# Side-chain swaps in a minibinder against 5-demethoxyubiquinone hydroxylase

The starting design is a helical minibinder of 69 residues, and modelling cannot say with confidence how it sits on its target, the mitochondrial 5-demethoxyubiquinone hydroxylase from Endopterygota. Every structure and binding outcome here comes from computation, not measurement.

Target sequence: MNGMLRRGLSRPEPRLLSKRYLSSATGGGSAGTTEGGSSETTPLRPRPNALTDEIIRVDHAGELGADRIYAGQMAILGNGPLGKTIGHMWEQEKEHRKQFEQLIQQHRVRPTIMTPIWNVAGFVLGAGTALMGEKAAMACTVAVETVIVEHYNDQLRQIMEAPNPDKELLATITKFRDEEQEHHDTGIDHGAEQAPFYQAMTEVIKFGCKTAIAISKKI

Starting design: QMSPEEWLKQFLRENGLSDEDYEKAREDPLLGVAAFEEIAKKAIEEGDFDKLGKVPRAIQIFFYLLKQQ

A model of the two together, with the target as the first chain:
């Protein structure tokens, strides 16, 4: 991959002198809020952490993509037998997206520059597979959720290996991973594996998702 | 104007894949998937975002045509 796409010409050191310090959003960050909190969302801004910033950036992009996939599916299938099922999964993704948008603000994380592209790509994928039929839409769900569950499991391992695991982030990702597994199982229950060209379709969708995750980690 | 199938064939030719390769992919869709993955990986390596952006469209057309056969 060329260095322009990566942007990450390995720049962690400049981050200590970054625009985040210059933007002055650290006011009161060192003062003790004594609440000893259930919340990493205290008014004080969390200490910068490259792993946490990457997780929030990537997962925000992923939840945006999932939201848009379900929106695309609803545009085609919303008035059909699966409309309520897809609608319920879509409402859960909206809640996931909202949580990561809050984390973006709290941690002052830059959203990926790819956000407009993921927005369109997700909708087109969801609507496109839904136009191929209900089973193809469910195969898309199964493929996407397979990658997302694996991705969240990788992140959970990374957080647990960190010196001071962020407990609230761990709980959030665990909950979202479990809900994405439920979406996967719902897709299986509604005939995903009987979609035409299931193996080829799911393989290419998984490749696209993994590629999008990799790009979102870097830019 | 160019049909979706002709657009897809032209896209594949531009990426070194013959019309025979296209017909093989119609008979074995996993070959088509592998070709699209290779094109995307190469576009990323080269920083060719125009080509990379065409890959999703090519995939959509490919599966649309598969469903019709």
């Amino acid at each position: 991959m060329n260095g322009m796409l990566r942007r990450g010409l390995s720049r962690p050191e400049p981050r200590l002198l970054s625009k985040r310090y210059l933007s002055s959003a650290t006011g009161g960050g060192s003062a003790g809020t004594t609440e000893g909190g259930s919340s990493e969302t205290t008014p004080l801004r969390p200490r910068p952490n490259a792993l946490t910033d990457e997780i929030i950036r990537v997962d925000h992009a992923g939840e945006l993509g999932a939201d848009r996939i379900y929106a695309g599916q609803m545009a085609i299938l919303g008035n059909g037998p699966l409309g309520k099922t897809i609608g319920h999964m879509w409402e859960q993704e909206k809640e996931h997206r909202k949580q990561f948008e809050q984390l973006i603000q709290q941690h002052r994380v830059r959203p990926t520059i790819m956000t407009p592209i993921w927005n369109v790509a997700g909708f087109v994928l969801g609507a496109g597979t839904a136009l191929m039929g209900e089973k193809a839409a469910m195969a898309c769900t199964v493929a996407v959720e397979t990658v997302i569950v694996e991705h969240y499991n990788d992140q959970l391992r990374q957080i647990m290996e960190a010196p001071n695991p962020d407990k609230e982030l761990l709980a959030t990702i665990t909950k979202f991973r479990d809900e994405e597994q439920e979406h996967h199982d719902t897709g299986i229950d509604h005939g995903a594996e009987q979609a035409p060209f299931y193996q080829a379709m799911t393989e290419v969708i998984k490749f696209g998702c993994k590629t999008a995750i990799a790009i979102s980690k870097k830019i | 104007q160019m049909s979706p199938e002709e657009w897809l064939k032209q896209f594949l030719r531009e990426n070194g894949l013959s019309d025979e390769d296209y017909e093989k992919a119609r008979e074995d869709p996993l070959l088509g998937v592998a070709a699209f993955e290779e094109i995307a990986k190469k576009a990323i390596e080269e920083g060719d975002f125009d080509k990379l952006g065409k890959v999703p469209r090519a995939i959509q057309i490919f599966f649309y045509l598969l469903k019709q056969q």

Each mutant makes one swap in the template, meaning the best binder so far. The starting design is the first template.

1. Is swapping lysine 67 to glutamine, in the binder's fourth helix, likely to make it stickier toward the target? Yes, it is predicted to be stickier. With Lys67 there is no reliable placement from which to read contacts, whereas Gln67 rests against the target's Met132 and hydrogen-bonds to its backbone. A neutral amide may be easier than a charge to settle beside a greasy methionine. This mutant becomes the template.

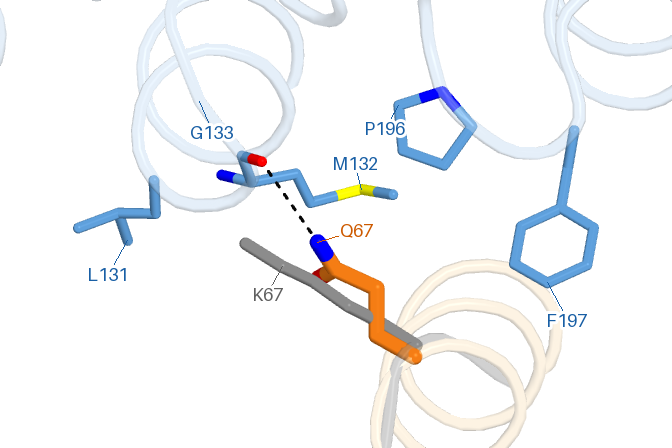
Lysine 67 to glutamine, with the old side chain in gray, the new one in orange and target residues, including Met132, Pro196 and Phe197, in blue. The close-ups each come from a single predicted structure, whose polar contacts are dashed; the text goes by what most predictions agree on, which may be fewer bonds.

2. Would glutamate 37 to lysine, in the third helix, leave the binder holding the target any differently from the template? Yes, more strongly, by prediction. Glu37 lies against the target's Phe207 but puts a negative charge near the target's Glu203. Lys37 keeps the ring contact and forms a salt bridge with Glu203, so the gain probably comes from turning repulsion into attraction. The swap is carried forward.

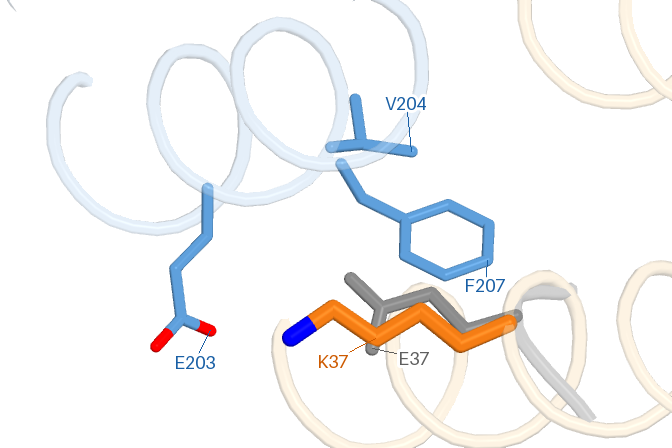
Glutamate 37 to lysine, shown with the target's Glu203, Val204 and Phe207.

3. Does valine 33 to leucine, also in the third helix, help or hurt? It hurts predicted binding badly. Val33 nestles against the target's Ala200 and Val204, and with leucine the binder has no dependable position. Both side chains are hydrophobic, but leucine reaches farther, which suggests that this spot has little room to spare. The template keeps Val33.

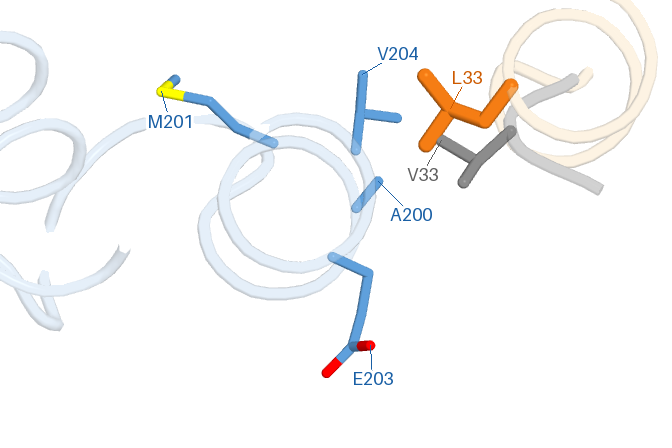
Valine 33 to leucine, with the target's Ala200, Met201, Glu203 and Val204.

4. Is lysine 37 to isoleucine bad news for binding? Yes, computed binding suffers greatly. Isoleucine cannot replace Lys37's salt bridge to the target's Glu203, and although a greasy side chain might seem a good partner for the target's Phe207, the model no longer settles on a complex. Lost charge may be only part of the cause, since even glutamate here allows a defined placement. Lys37 stays.

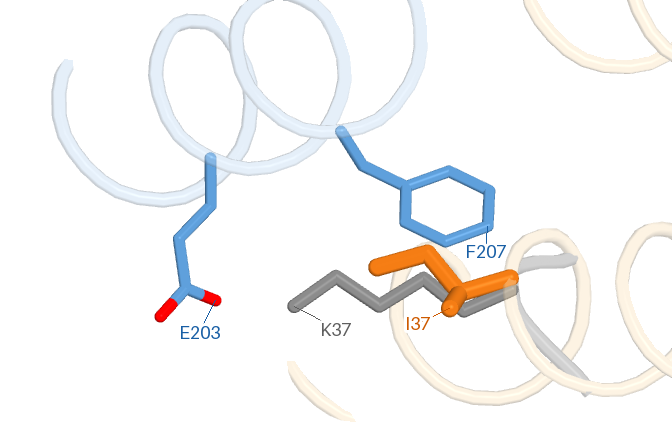
Lysine 37 to isoleucine, laid onto the template's pose beside the target's Glu203 and Phe207.

5. Does phenylalanine 63 to tyrosine, in the fourth helix, raise binding? It doesn't; it sharply lowers predicted binding. Phe63 sits among the target's Met132, Phe197, Ala200, Met201 and Val204, and the tyrosine mutant cannot be placed with any certainty. Tyrosine adds only a hydroxyl, but in such oily surroundings that group probably lacks either space or a hydrogen-bond partner. The swap is dropped.

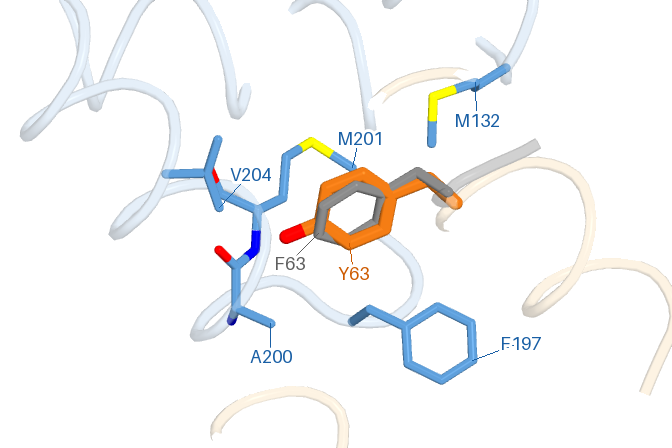
Phenylalanine 63 to tyrosine, among the target's Met132, Phe197, Ala200, Met201 and Val204.

6. Is glycine 53 to isoleucine, earlier in the fourth helix, likely to make the binder stickier? No, its predicted grip is about the same. Neither residue makes lasting contact with the target, so the added hydrophobic bulk appears to have nothing there to engage. The template keeps Gly53.

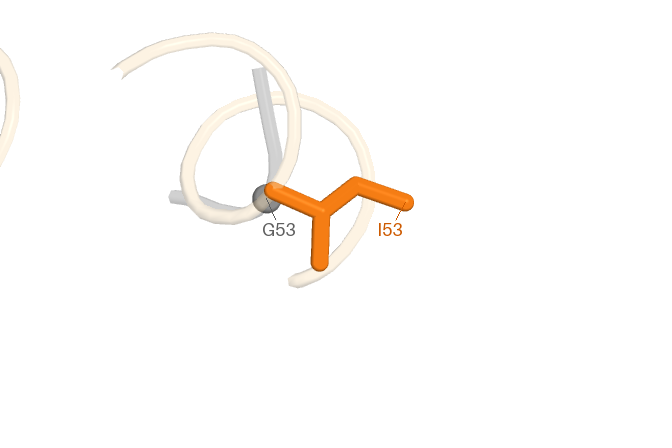
Glycine 53 to isoleucine, with no target residue near enough to draw.

7. Would lysine 37 to valine leave the binder holding on any differently? Yes, far more weakly in the model. Lys37 reaches both Glu203 and Phe207 on the target, while the valine mutant finds no convincing fit. Like isoleucine, valine is uncharged and branches close to the backbone, so it may lack the reach for this site and suit the helix less well. The template is unchanged.

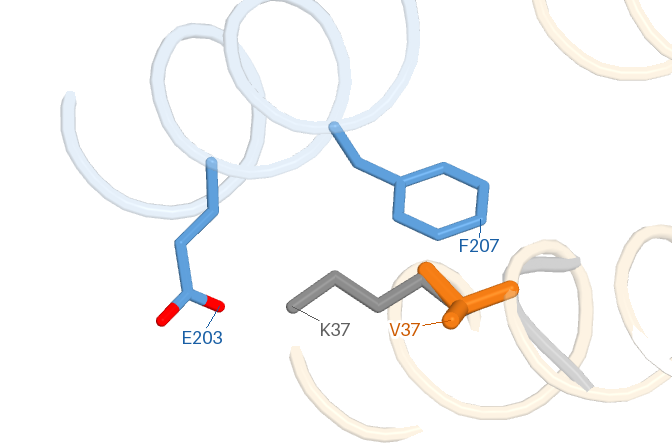
Lysine 37 to valine, laid onto the template's pose with the target's Glu203 and Phe207.

8. Does lysine 41 to leucine, farther along the third helix, help or hurt? It helps, according to the prediction. Lys41 and Leu41 both lean on the target's Phe207, so the partner stays the same while the chemistry changes. Leucine plausibly covers the aromatic ring better, and it has no charged tip that needs water. Unlike Lys37, this lysine has no salt bridge with the target to lose. Leu41 joins the template.

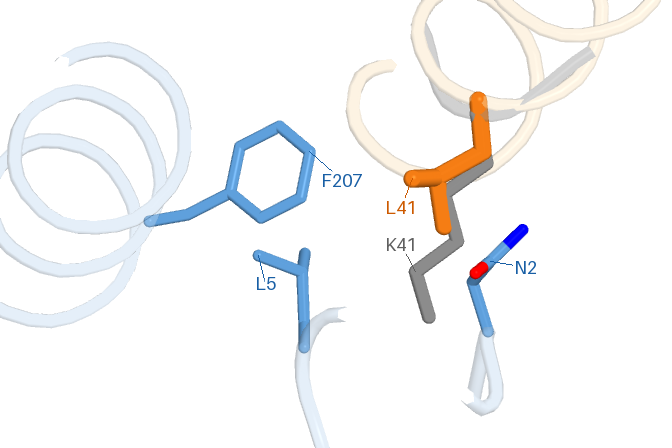
Lysine 41 to leucine, shown with the target's Asn2, Leu5 and Phe207.

9. Is leucine 30 to threonine, near the start of the third helix, bad news for binding? Yes, predicted binding suffers. Leu30 touches the target's Gln199 and Ala200, whereas Thr30 reaches only Ala200, and the binder shifts on the target. The shorter, more polar side chain seems to cover this patch less well. Leu30 is retained.

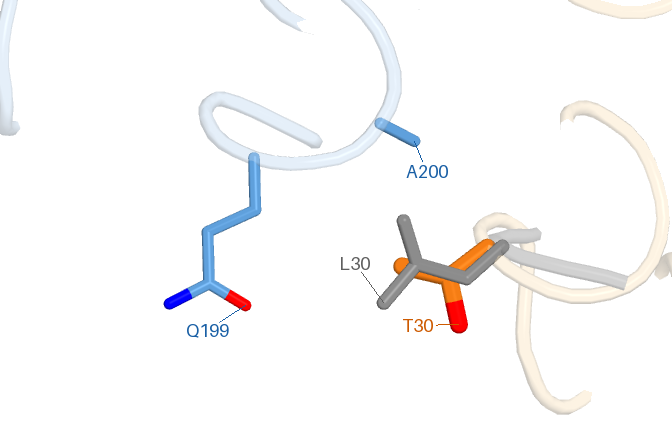
Leucine 30 to threonine, beside the target's Gln199 and Ala200.

10. Does isoleucine 59 to arginine, in the fourth helix, raise binding? It doesn't; computed binding falls steeply. Ile59 meets the target's Val204, one hydrophobic side chain against another, and with arginine the binder's placement becomes uncertain. A long, charged residue is probably hard to accommodate against that nonpolar surface. The template keeps Ile59.

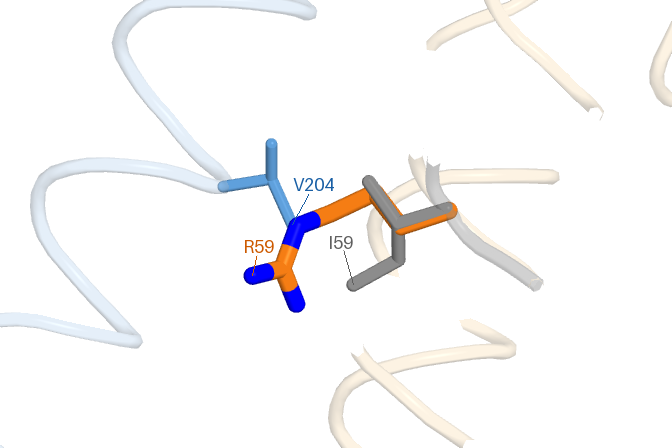
Isoleucine 59 to arginine, laid onto the template's pose next to the target's Val204.

11. Is glutamine 60 to glycine, at the next position in that helix, likely to make the binder stickier? Yes, the model expects it to be stickier. Gln60 only grazes the target's Val124, and Gly60 has no persistent contact with the target. The contacts do not explain the gain, and glycine usually makes a helix less stable, so this is no general recipe. Gly60 is carried forward.

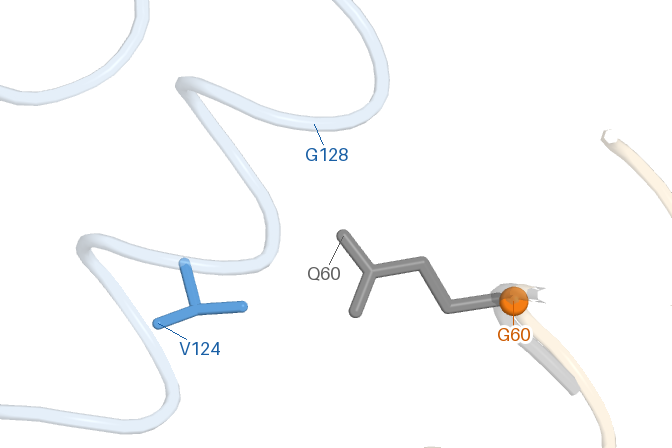
Glutamine 60 to glycine, shown with the target's Val124 and Gly128.

12. Would lysine 37 to tyrosine change how the binder holds the target? Yes, it is predicted to hold much more weakly. Lys37 still pairs with the target's Glu203 and lies along its Phe207. Tyrosine could in principle meet that ring with its own, yet no trustworthy complex emerges. Since tyrosine does not branch next to the backbone, branching cannot explain every loss here, and a preference for a long, flexible, charged side chain fits the results better. Lys37 remains.

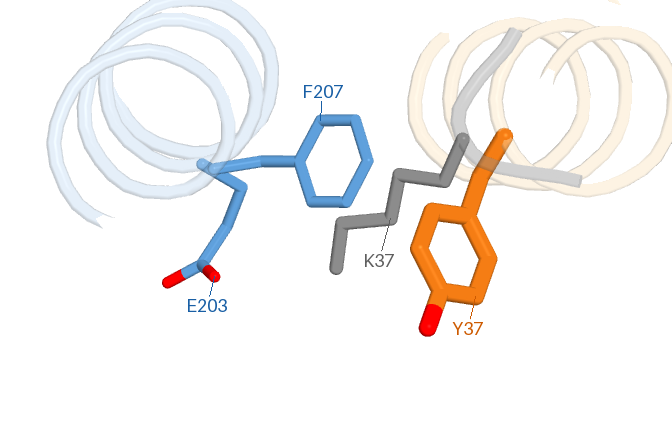
Lysine 37 to tyrosine, with the target's Glu203 and Phe207.

13. Does proline 29 to methionine, at the beginning of the third helix, help or hurt? It hurts, with a large drop in predicted binding. Pro29 sits against the target's Phe197, and the methionine mutant has no well-defined seat on the target. Proline fits well against aromatic rings and stiffens the backbone where a helix begins, so flexible methionine may give up either advantage or both. The swap is set aside.

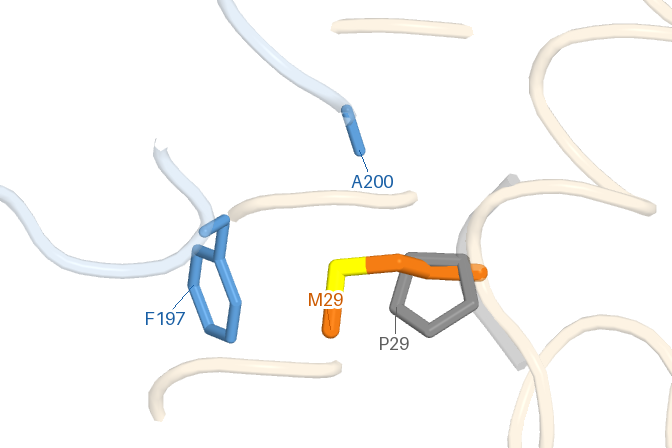
Proline 29 to methionine, beside the target's Phe197 and Ala200.

14. Is leucine 30 to histidine bad news for binding? Yes, modelled binding suffers. His30 keeps leucine's contacts with the target's Gln199 and Ala200 and adds a hydrogen bond to its Glu203. The binder's Phe63 also regains a contact with the target's Met132 that the current template lacks. These additions do not account for a loss. Taken with the threonine mutant, the result suggests that a nonpolar side chain is worth more here than a hydrogen bond. Leu30 stays.

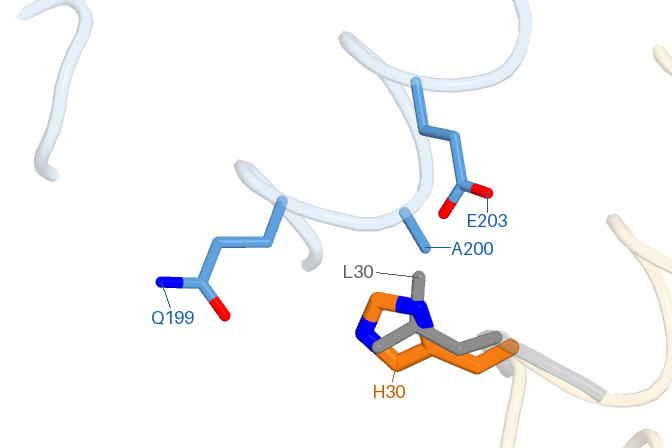
Leucine 30 to histidine, shown with the target's Gln199, Ala200 and Glu203.

15. Does arginine 26 to lysine, in the second helix, raise binding? It doesn't; predicted binding is essentially flat. The binder shifts its position, but neither side chain stays in touch with the target. Trading one positive residue for another outside the interface apparently matters little, and the template keeps Arg26.

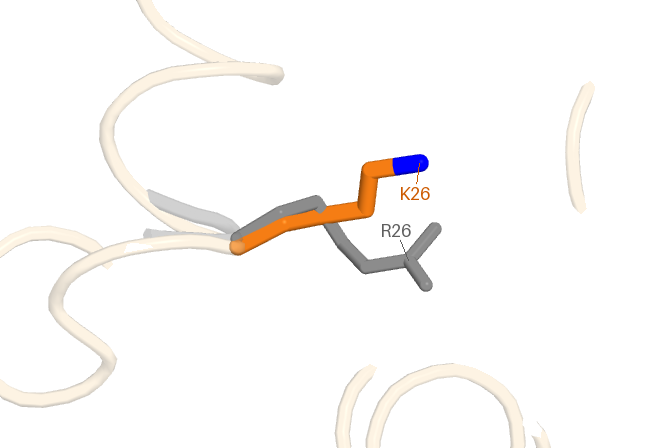
Arginine 26 to lysine, with no target residue close enough to appear.

The best design overall is mutant 11, which combines lysine 67 to glutamine, glutamate 37 to lysine, lysine 41 to leucine and glutamine 60 to glycine. It is predicted to bind far better than the starting design, and its interface is modelled with confidence.

Final design: QMSPEEWLKQFLRENGLSDEDYEKAREDPLLGVAAFKEIALKAIEEGDFDKLGKVPRAIGIFFYLLQQQ

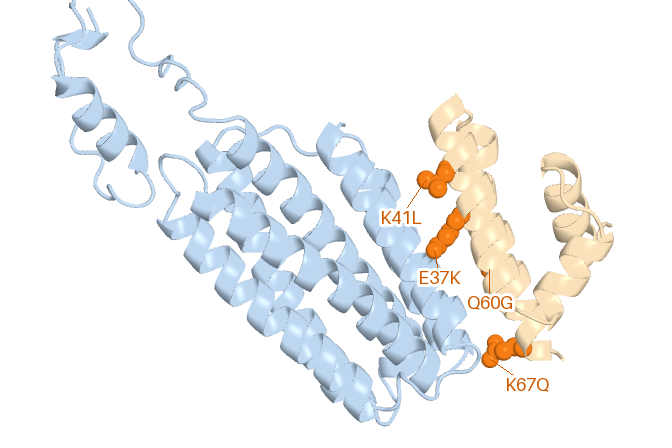
The whole final complex, with the target in pale blue, the binder in pale orange and the side chains that differ from the start as orange spheres.

The predictions favor a binder whose third and fourth helices cover the target's largely hydrophobic stretch from Phe197 to Phe207. On the third helix, they favor a rigid Pro29 against the target's Phe197, a nonpolar Leu30 over its Gln199 and Ala200, and a compact Val33 among its Ala200, Glu203 and Val204. Position 37 does best with a long, positive lysine that pairs with the target's Glu203 and joins the binder's nonpolar Ala40 and Leu41 around Phe207.

On the fourth helix, the favored side chains are mostly hydrophobic: Ile59 on the target's Val204, Phe63 among its Phe197, Ala200, Met201 and Val204, and Leu66 on its Phe197. The binder's neutral Gln67 adds a hydrogen bond to the target's backbone at Met132, and glycine is preferred to glutamine at binder position 60 for reasons that remain unclear. The binder's Ala40 and Leu66 are never swapped, so their roles rest on contacts alone.

The predictions argue against extra bulk at binder position 33, a hydroxyl on the ring at 63, arginine at 59, polar replacements at 30, methionine at 29, and negative, hydrophobic or aromatic residues at 37. They favor closely fitting nonpolar side chains across most of the interface, with a positive charge placed where the target offers a negative partner.